Designing an antibody Fv against a LarC family nickel insertion protein

Target, the LarC family nickel insertion protein from Nitrolancea hollandica: MDVYLTPIIMKRGRPATKVSVICESPLRREIEHVLMRHSTTLGLRTMPLDRTKAGRRIEEVVTRWGDVRVKLKIWRGRVLEAVPEYADCLAIQRETGIPIRLIYGEVVRIAEAYVGRRMEGDE

Starting Fv, numbered sequentially along each chain: VH: EVQLVESGGDLVKPGGSLKLSCAASGFTFSDYQMSWVRQTPDKRLEWVATIAALTSRTYYPDTVKGRFTISRDNAKNTLYLQMSSLKSEDTAMYYCTRTRIEVPGNSVSIDYWGQGTSVTVSS VL: NIMMTQSPSSLAVSAGEKVTMNCKSSQSLDLGLFGGGRLAWYQQKPGQSPKLLIYWVSNRYSGVPDRFTGSGSGTDFTLTISSVQTEDLAVYYCHQILSSSSQTFGGGTKLEIK

Predicted starting complex, target first:
């Protein structure tokens, strides 16, 4: 759920603030109730939103220190980003004393093989 | 030049324990992920255990988890497999193996195998 | 748990013949990439330890003759020997490593020379 405030200019040049809430549909009535009770509004505009999301996949990179998860961001059948799971790299640093940027960098070098590649079965 | 020499295989009774060793030479042992792979009398190959370089990370299939412990001594260039609660199905030739991990593409394979040491679990 | 099924379990051919053997996984081995990944083939000659033959589905390991060809993707993989030599008598195993905790060998294909 997100809430944001937008400065606006109303009729006759009056400054005002638009309050916008993004919520899942089951929460709609609850949010409407809160807004009506705790603001000066006499009404609300509601609209269904459609959201475009990138795909996600987790793959395991095998390193000599152990496996590290890599989060893939996928768009239109291609890998846009391949980001190592920081927590996995931190765990290896805690065990080895090797600086985390060296561990992370090793995994990034491996993960770069995924970036820009097309995912199997994307049609 | 790369050599992996296993030892410690023996005849043991069910419920017994045995510790295998693998002496490594011809490479920087501490840099490599190492594994044990066994070959049963029917010639099937089964992965048994893996240990990472420089971390305490170990990996086991469910068939041996809790009974087998892989370990290494990097100062002695030696890999170990401690086996306990041995069963007749643990009868096999046990191979010490070195894991090859490539950076681009992250191919993972076994590039060197020892000659094996024989373990027989029988009444 | 990934099962690897090899077929046929054995076969016999004359020297010079073409041999094809198959390896099938119970789930896709693609690492979110274009084609397979951590699929290798091993050759075990009588009385010897296994040796790496093919890695990354289709790459011949150093010293492996051109007659050995690996191919495949997803769940279906093939090892082909274009002109079998008498020294190719061996059992051939496929091996997958999805991760360090998920590694499986196929049951093997025994190749005999008539």
């Amino acid at each position: 759920m997100d809430v944001y405030l937008t400065p606006i200019i109303m009729k006759r040049g009056r400054p005002a603030t638009k309050v916008s809430v993004i919520c899942e549909s089951p929460l709609r009535r609850e949010i409407e109730h809160v807004l009506m009770r705790h603001s000066t509004t006499l009404g609300l505009r509601t609209m269904p939103l459609d959201r475009t999301k990138a795909g996600r996949r987790i793959e395991e990179v095998v390193t000599r220190w152990g496996d590290v998860r890599v989060k893939l961001k996928i768009w239109r059948g291609r890998v846009l980003e391949a980001v190592p799971e920081y927590a996995d790299c931190l765990a290896i640093q805690r065990e080895t004393g090797i600086p985390i940027r060296l561990i992370y960098g090793e995994v990034v070098r491996i993960a770069e093989a995924y970036v820009g590649r097309r995912m199997e079965g994307d049609e | 030049e790369v050599q992996l020499v296993e030892s410690g295989g023996d005849l043991v009774k069910p419920g017994g324990s045995l510790k295998l060793s693998c002496a490594a030479s011809g490479f920087t042992f501490s840099d490599y992920q190492m594994s044990w792979v066994r070959q049963t009398p029917d010639k099937r190959l089964e992965w048994v255990a893996t240990i990472a370089a420089l971390t305490s990370r170990t990996y086991y299939p469910d068939t041996v988890k809790g009974r087998f412990t892989i370990s290494r001594d990097n100062a002695k260039n030696t890999l170990y497999l401690q086996m306990s609660s041995l069963k007749s199905e643990d009868t096999a030739m046990y191979y010490c193996t070195r894991t090859r991990i490539e950076v681009p593409g992250n191919s993972v394979s076994i590039d060197y195998w020892g000659q094996g040491t024989s373990v027989t679990v029988s009444s | 748990n990934i099962m690897m099924t090899q077929s046929p379990s054995s076969l016999a051919v004359s020297a010079g013949e073409k041999v094809t053997m198959n390896c099938k996984s119970s789930q896709s081995l693609d690492l979110g990439l274009f084609g397979g990944g951590r699929l290798a083939w091993y050759q075990q000659k009588p009385g010897q330890s296994p040796k790496l033959l093919i890695y990354w589905v289709s790459n011949r390991y150093s010293g492996v003759p051109d007659r050995f060809t690996g191919s495949g993707s997803g769940t279906d993989f093939t090892l082909t020997i274009s002109s079998v030599q008498t020294e190719d008598l061996a059992v051939y195993y496929c091996h997958q490593i999805l991760s360090s905790s998920s590694q499986t060998f196929g049951g093997g294909t025994k190749l005999e020379i008539k």

All structures and binding outcomes here are computed predictions, not measurements.

Q: Which better describes the variant with heavy-chain N106L and light-chain F34G: a stronger predicted binder than the starting design, or a weaker one?

A: A weaker one. Heavy-chain N106, in CDR-H3, hydrogen-bonds to the backbone of target V62. Leucine packs against target V61, I110 and Y114 but has no polar group to make that bond. In CDR-L1, glycine removes the ring that rested on target R117. Either loss could be responsible, and the starting design remains the working design.

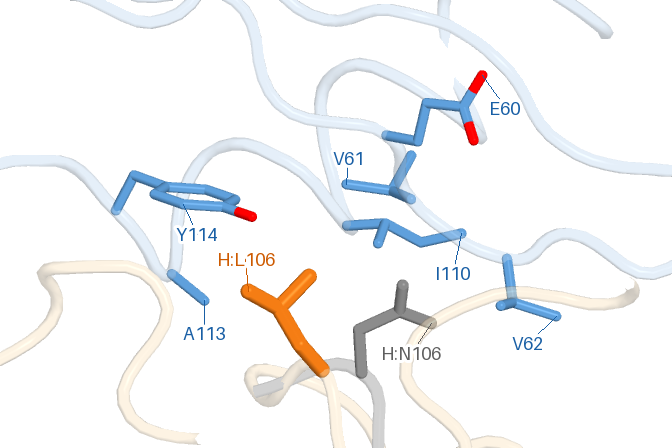
Heavy-chain N106L near target V61, V62, I110 and Y114, with the old side chain gray, the new one orange and target residues blue. Only one of the repeated predictions is pictured each time, with dashes for its possible hydrogen bonds; the text goes by what most predictions agree on, which may be fewer bonds.

Q: Is the variant with heavy-chain I101L and light-chain S100T predicted to bind more tightly than the working design?

A: No; predicted binding is weaker. Leucine keeps the CDR-H3 isoleucine's packing on target V62 and T63 and adds R64. Threonine keeps the CDR-L3 serine's hydrogen bonds to target D67. Light-chain D30 moves off target E120, but the contacts offer no clear explanation.

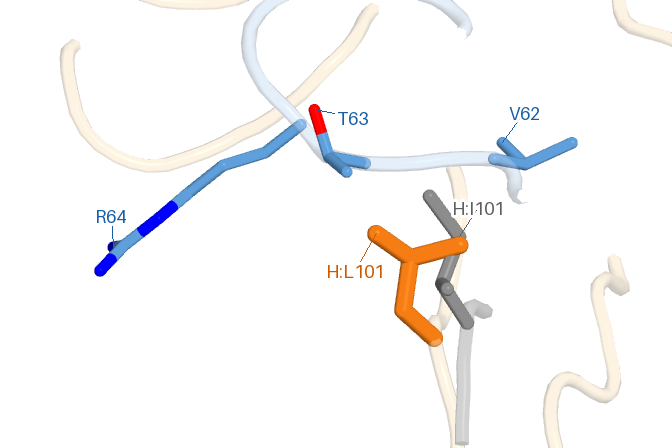
Heavy-chain I101L beside target V62, T63 and R64.

Q: True or false: heavy-chain A52N and I101D with light-chain S99Y would boost predicted affinity.

A: False; predicted affinity falls sharply. The original residues lie against target W65, the V62–T63 pair and E60, respectively. The variant cannot be placed reliably on the target, so its contacts are unknown. A charge beside nonpolar V62, or extra bulk at the other sites, might be to blame.

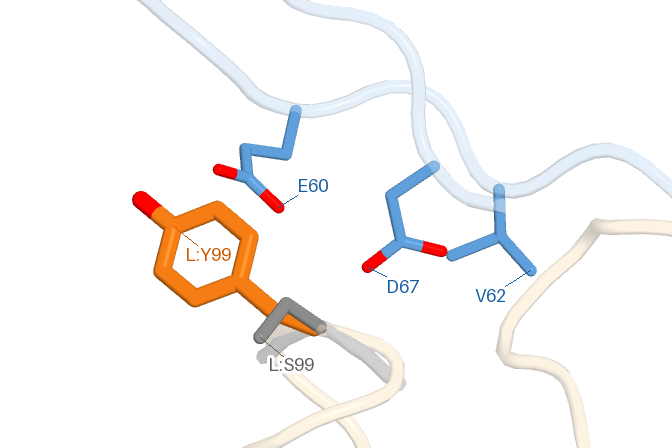
Light-chain S99Y near target E60, V62 and D67, with the variant laid onto the earlier design's pose.

Q: Is the heavy-chain G105D variant a stronger or a weaker predicted binder than the working design?

A: A stronger one, and it becomes the working design. Neither residue at this CDR-H3 position touches the target consistently, and light-chain D30 stops packing on target E120, so the contacts do not explain the gain. Replacing a flexible glycine may steady the loop.

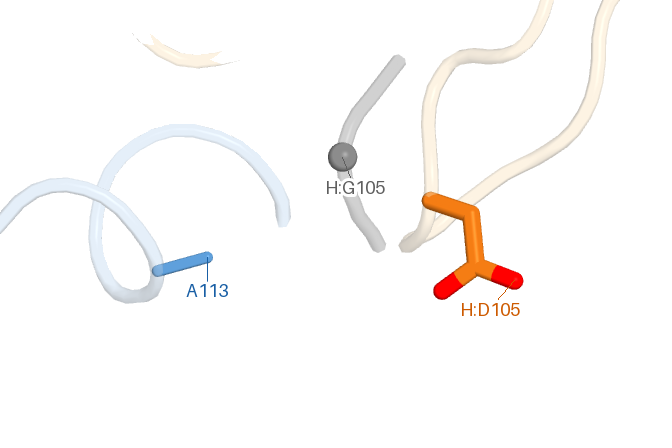
Heavy-chain G105D near target A113.

Q: Do light-chain L31Q and G32F give tighter predicted binding than the working design?

A: Yes, and both are carried forward. The old CDR-L1 residues only graze the target. Light-chain Q31 now hydrogen-bonds through its backbone to target R57, while F32 merely brushes target R57 and E59. Light-chain S28 and D30 gain hydrogen bonds to target E120, and light-chain R38 loses one to target E60. The benefit may come from reseating the whole loop, and neither mutation can be credited alone.

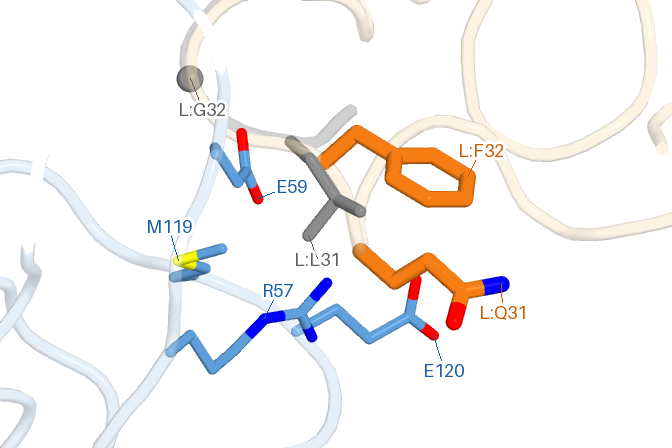
Light-chain L31Q and G32F near target R57, E59, M119 and E120, with the old binder laid onto the new pose.

Q: True or false: heavy-chain T55L and N106R would raise predicted affinity.

A: False; predicted affinity drops a long way. In CDR-H2, leucine adds packing on target T96 but forfeits threonine's hydrogen bond to the backbone of target W65. Arginine gives up both the bond to target V62 and the packing on I110, and only skims Y114. Neighboring heavy-chain V103 also leaves target I110. Losing both bonds to the target backbone probably outweighs the added packing.

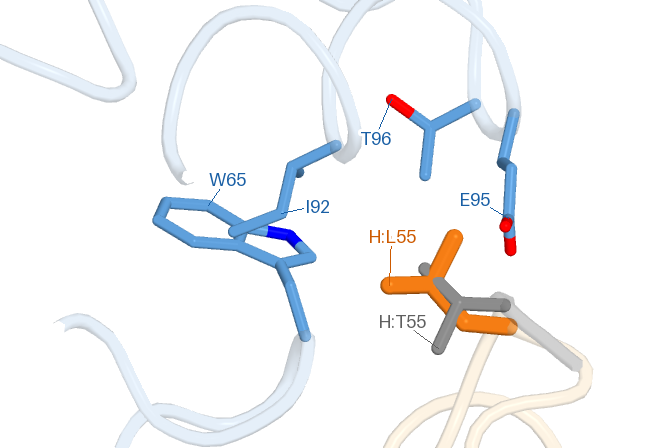
Heavy-chain T55L among target W65, I92, E95 and T96.

Q: Which better describes the light-chain S28N variant: a stronger predicted binder than the working design, or a weaker one?

A: Neither; it is predicted to bind about equally, and the serine stays. Asparagine loses the serine's hydrogen bond to target E120, and light-chain D30 lets go of that residue too. These contacts near the target's C-terminus therefore seem to contribute little.

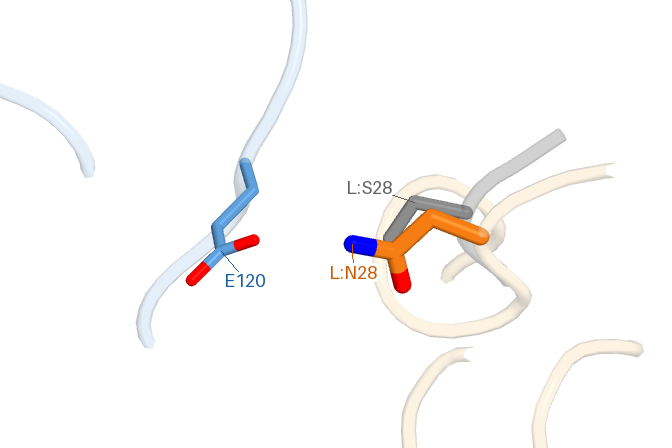
Light-chain S28N near target E120.

Q: Is the variant with heavy-chain N106D and light-chain L98V expected to bind more tightly than the working design?

A: No; predicted binding is much weaker. Aspartate still packs on target I110 and now hydrogen-bonds to Y114, but the bond to the backbone of V62 is gone. Asparagine's amide can donate a hydrogen bond, whereas a carboxylate cannot, which makes this the likelier cause. Light-chain position 98 has no lasting target contact with either residue, though an indirect effect is possible.

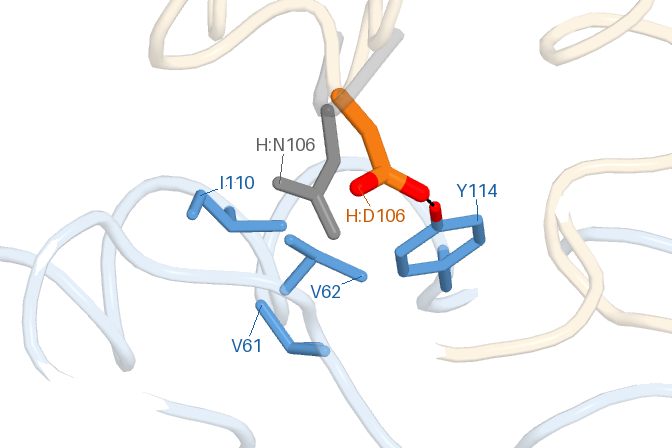
Heavy-chain N106D among target V61, V62, I110 and Y114.

Q: True or false: heavy-chain E102G and P104T with light-chain D30G would boost predicted affinity.

A: False; predicted affinity stays about level, and the working design is unchanged. The two CDR-H3 positions have little or no target contact before or after. Light-chain G30 keeps the backbone hydrogen bond to target E120 while removing a negative charge beside it. That relief may be small, or offset as heavy-chain V103 and light-chain F34 lose their packing on target I110.

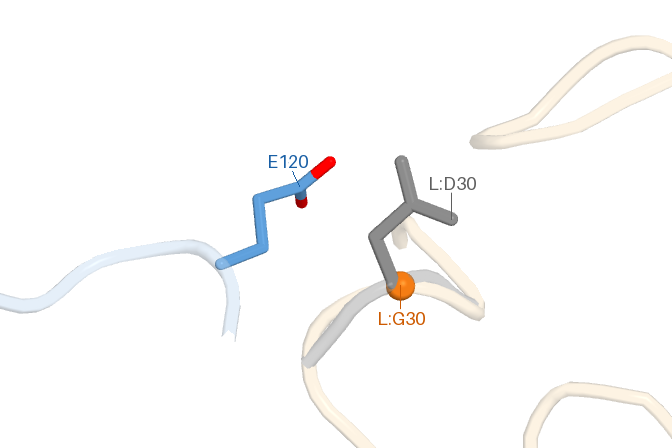
Light-chain D30G beside target E120.

Q: Is the heavy-chain I101K variant a stronger or a weaker predicted binder than the working design?

A: A weaker one. Isoleucine packs against target V62 and R64 in the working design, while lysine finds no stable partner. A flexible, positively charged side chain probably suits neither the nonpolar valine nor the like-charged arginine. Heavy-chain V103 also slips off target E106, and light-chain F34 off target I110.

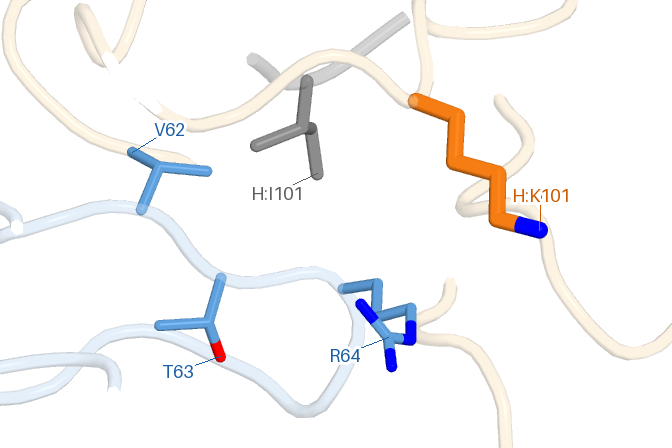
Heavy-chain I101K beside target V62, T63 and R64.

Q: Do light-chain D30K and L33T give tighter predicted binding than the working design?

A: No, predicted binding is essentially unchanged, and neither is kept. Lysine lies against target E120 but forms no salt bridge, and the backbone hydrogen bond there is lost. Light-chain L33 nestles among target L72, V79, Y114 and M119. The smaller threonine retains L72, Y114 and the backbone bond to target E59, and adds a side-chain bond to E59 that may make up for the lost packing.

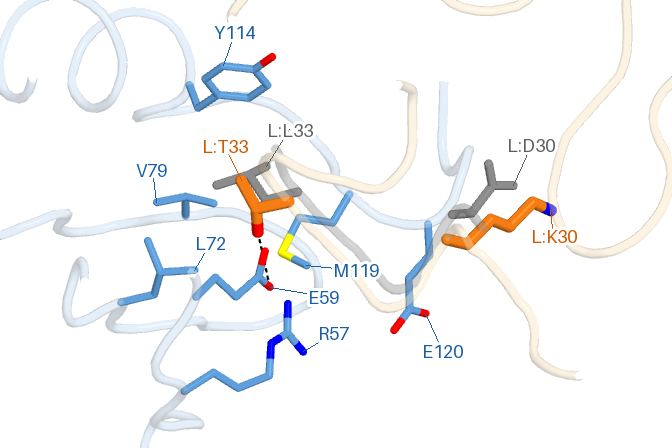
Light-chain L33T and D30K with target E59, L72, V79, Y114, M119 and E120.

Q: True or false: heavy-chain Q33F and A52L with light-chain R38K would raise predicted affinity.

A: False; predicted affinity falls steeply. Phenylalanine in CDR-H1, like glutamine, only grazes target V62, T63 and R64. Leucine rests on target W65 as alanine did, and lysine loses most of arginine's contact with target V62. Heavy-chain D31 gains a salt bridge to target R64, but heavy-chain T55, S56 and Y59 lose hydrogen bonds to target W65, E95 and D67. The added bulk may displace CDR-H2, although no single mutation is isolated.

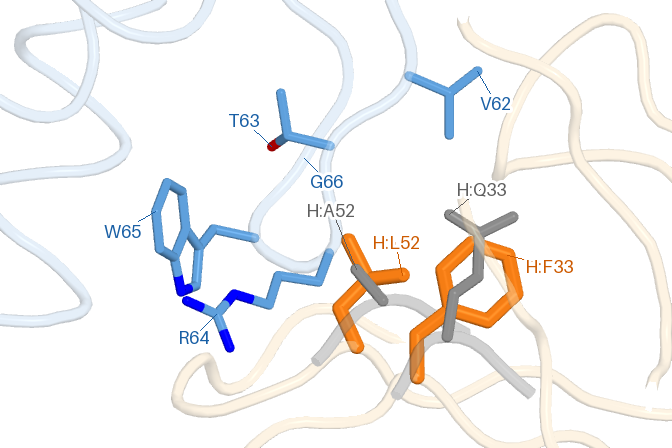
Heavy-chain A52L and Q33F beside target V62, T63, R64, W65 and G66.

Q: Which better describes the light-chain S100H variant: a stronger predicted binder than the working design, or a weaker one?

A: A far weaker one. Histidine touches more of the target, packing on V62, G66 and D67 and hydrogen-bonding to T63 and D67. Yet the serine's backbone bond to target D67 disappears, as does the bond from heavy-chain Y59 to the same residue. The ring probably crowds a site where a small side chain lets both chains grip D67.

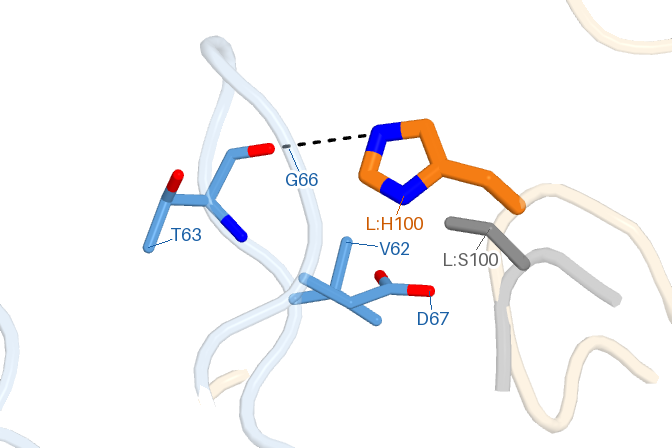
Light-chain S100H among target V62, T63, G66 and D67.

Q: Is the variant with heavy-chain L54N and T55P and light-chain D30G predicted to bind more tightly than the working design?

A: Yes, and all three are carried forward. Heavy-chain L54 only packs on target W65. Asparagine keeps that contact, reaches target T96, and hydrogen-bonds to target E95 and the W65 backbone. It thus takes over the W65 bond from heavy-chain position 55, where proline has no steady contact but may stiffen the turn. Light-chain G30 again removes the like charge beside target E120. The new bonds are a plausible source of the gain, but the mutations are not tested separately.

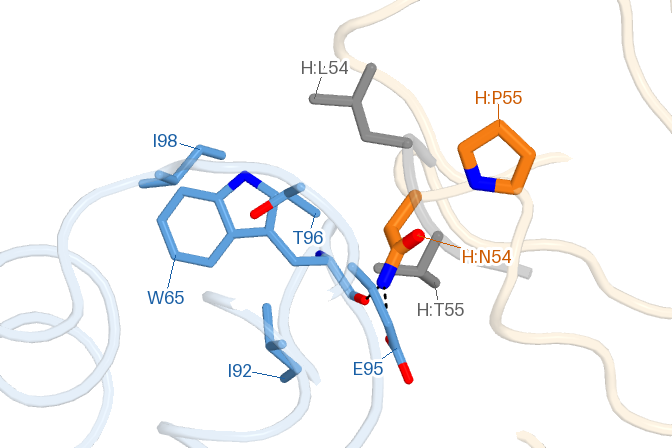
Heavy-chain L54N and T55P near target W65, I92, E95 and T96.

Q: True or false: heavy-chain V103K and light-chain L33H would boost predicted affinity.

A: False; predicted affinity goes down, and neither is kept. Lysine forms a salt bridge with target E106 but gives up valine's packing on I110. Histidine loses all of leucine's nonpolar contacts and the backbone bond to target E59, while light-chain Q31 releases target R57. The salt bridge apparently cannot compensate for this loosening of CDR-L1.

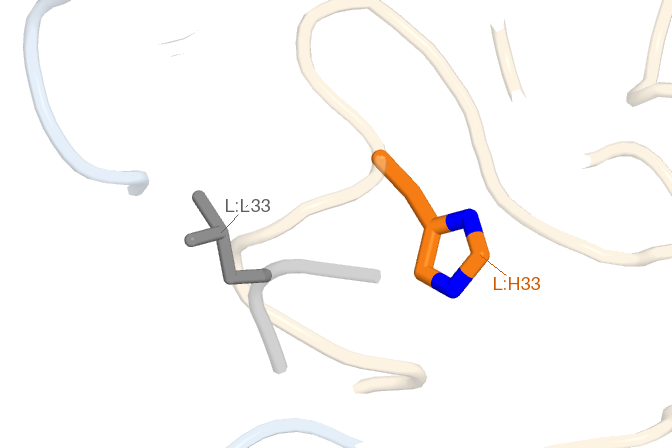
Light-chain L33H, with the old binder laid onto the new pose and no target residue close enough to be drawn.

The best design overall carries heavy-chain L54N, T55P and G105D and light-chain D30G, L31Q and G32F. It is predicted to bind far better than the starting design, with a confidently modelled interface.

Final Fv: VH: EVQLVESGGDLVKPGGSLKLSCAASGFTFSDYQMSWVRQTPDKRLEWVATIAANPSRTYYPDTVKGRFTISRDNAKNTLYLQMSSLKSEDTAMYYCTRTRIEVPDNSVSIDYWGQGTSVTVSS VL: NIMMTQSPSSLAVSAGEKVTMNCKSSQSLGQFLFGGGRLAWYQQKPGQSPKLLIYWVSNRYSGVPDRFTGSGSGTDFTLTISSVQTEDLAVYYCHQILSSSSQTFGGGTKLEIK

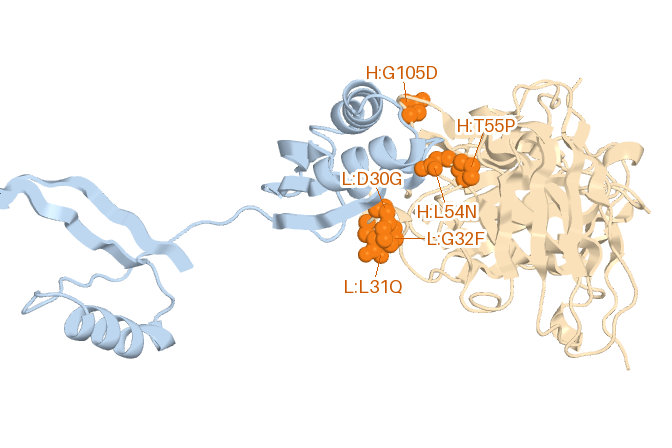
The final complex, with the target pale blue, the binder pale orange and side chains that differ from the start as orange spheres.

The predictions favor a binder that hydrogen-bonds to the target's backbone from V62 through D67. Heavy-chain N106 serves V62, A53 serves R64, N54 serves W65 and Y59 serves D67, while a small light-chain S100 holds D67 as well. Target E95 suits polar or positive partners, here heavy-chain N54 and R57.

Nonpolar side chains are favored at heavy-chain I101, against target V62, and at light-chain L33 and F34, against the patch around target L72 and Y114, though threonine appears tolerated at light-chain 33. Aspartate beats glycine at heavy-chain 105, and contacts with target E120 seem optional.

The predictions argue against replacing heavy-chain N106, putting a charge at heavy-chain 101, or adding bulk at light-chain 100 and perhaps heavy-chain 52. Extra packing rarely appears to pay when it leaves the target's backbone without its hydrogen-bond partners.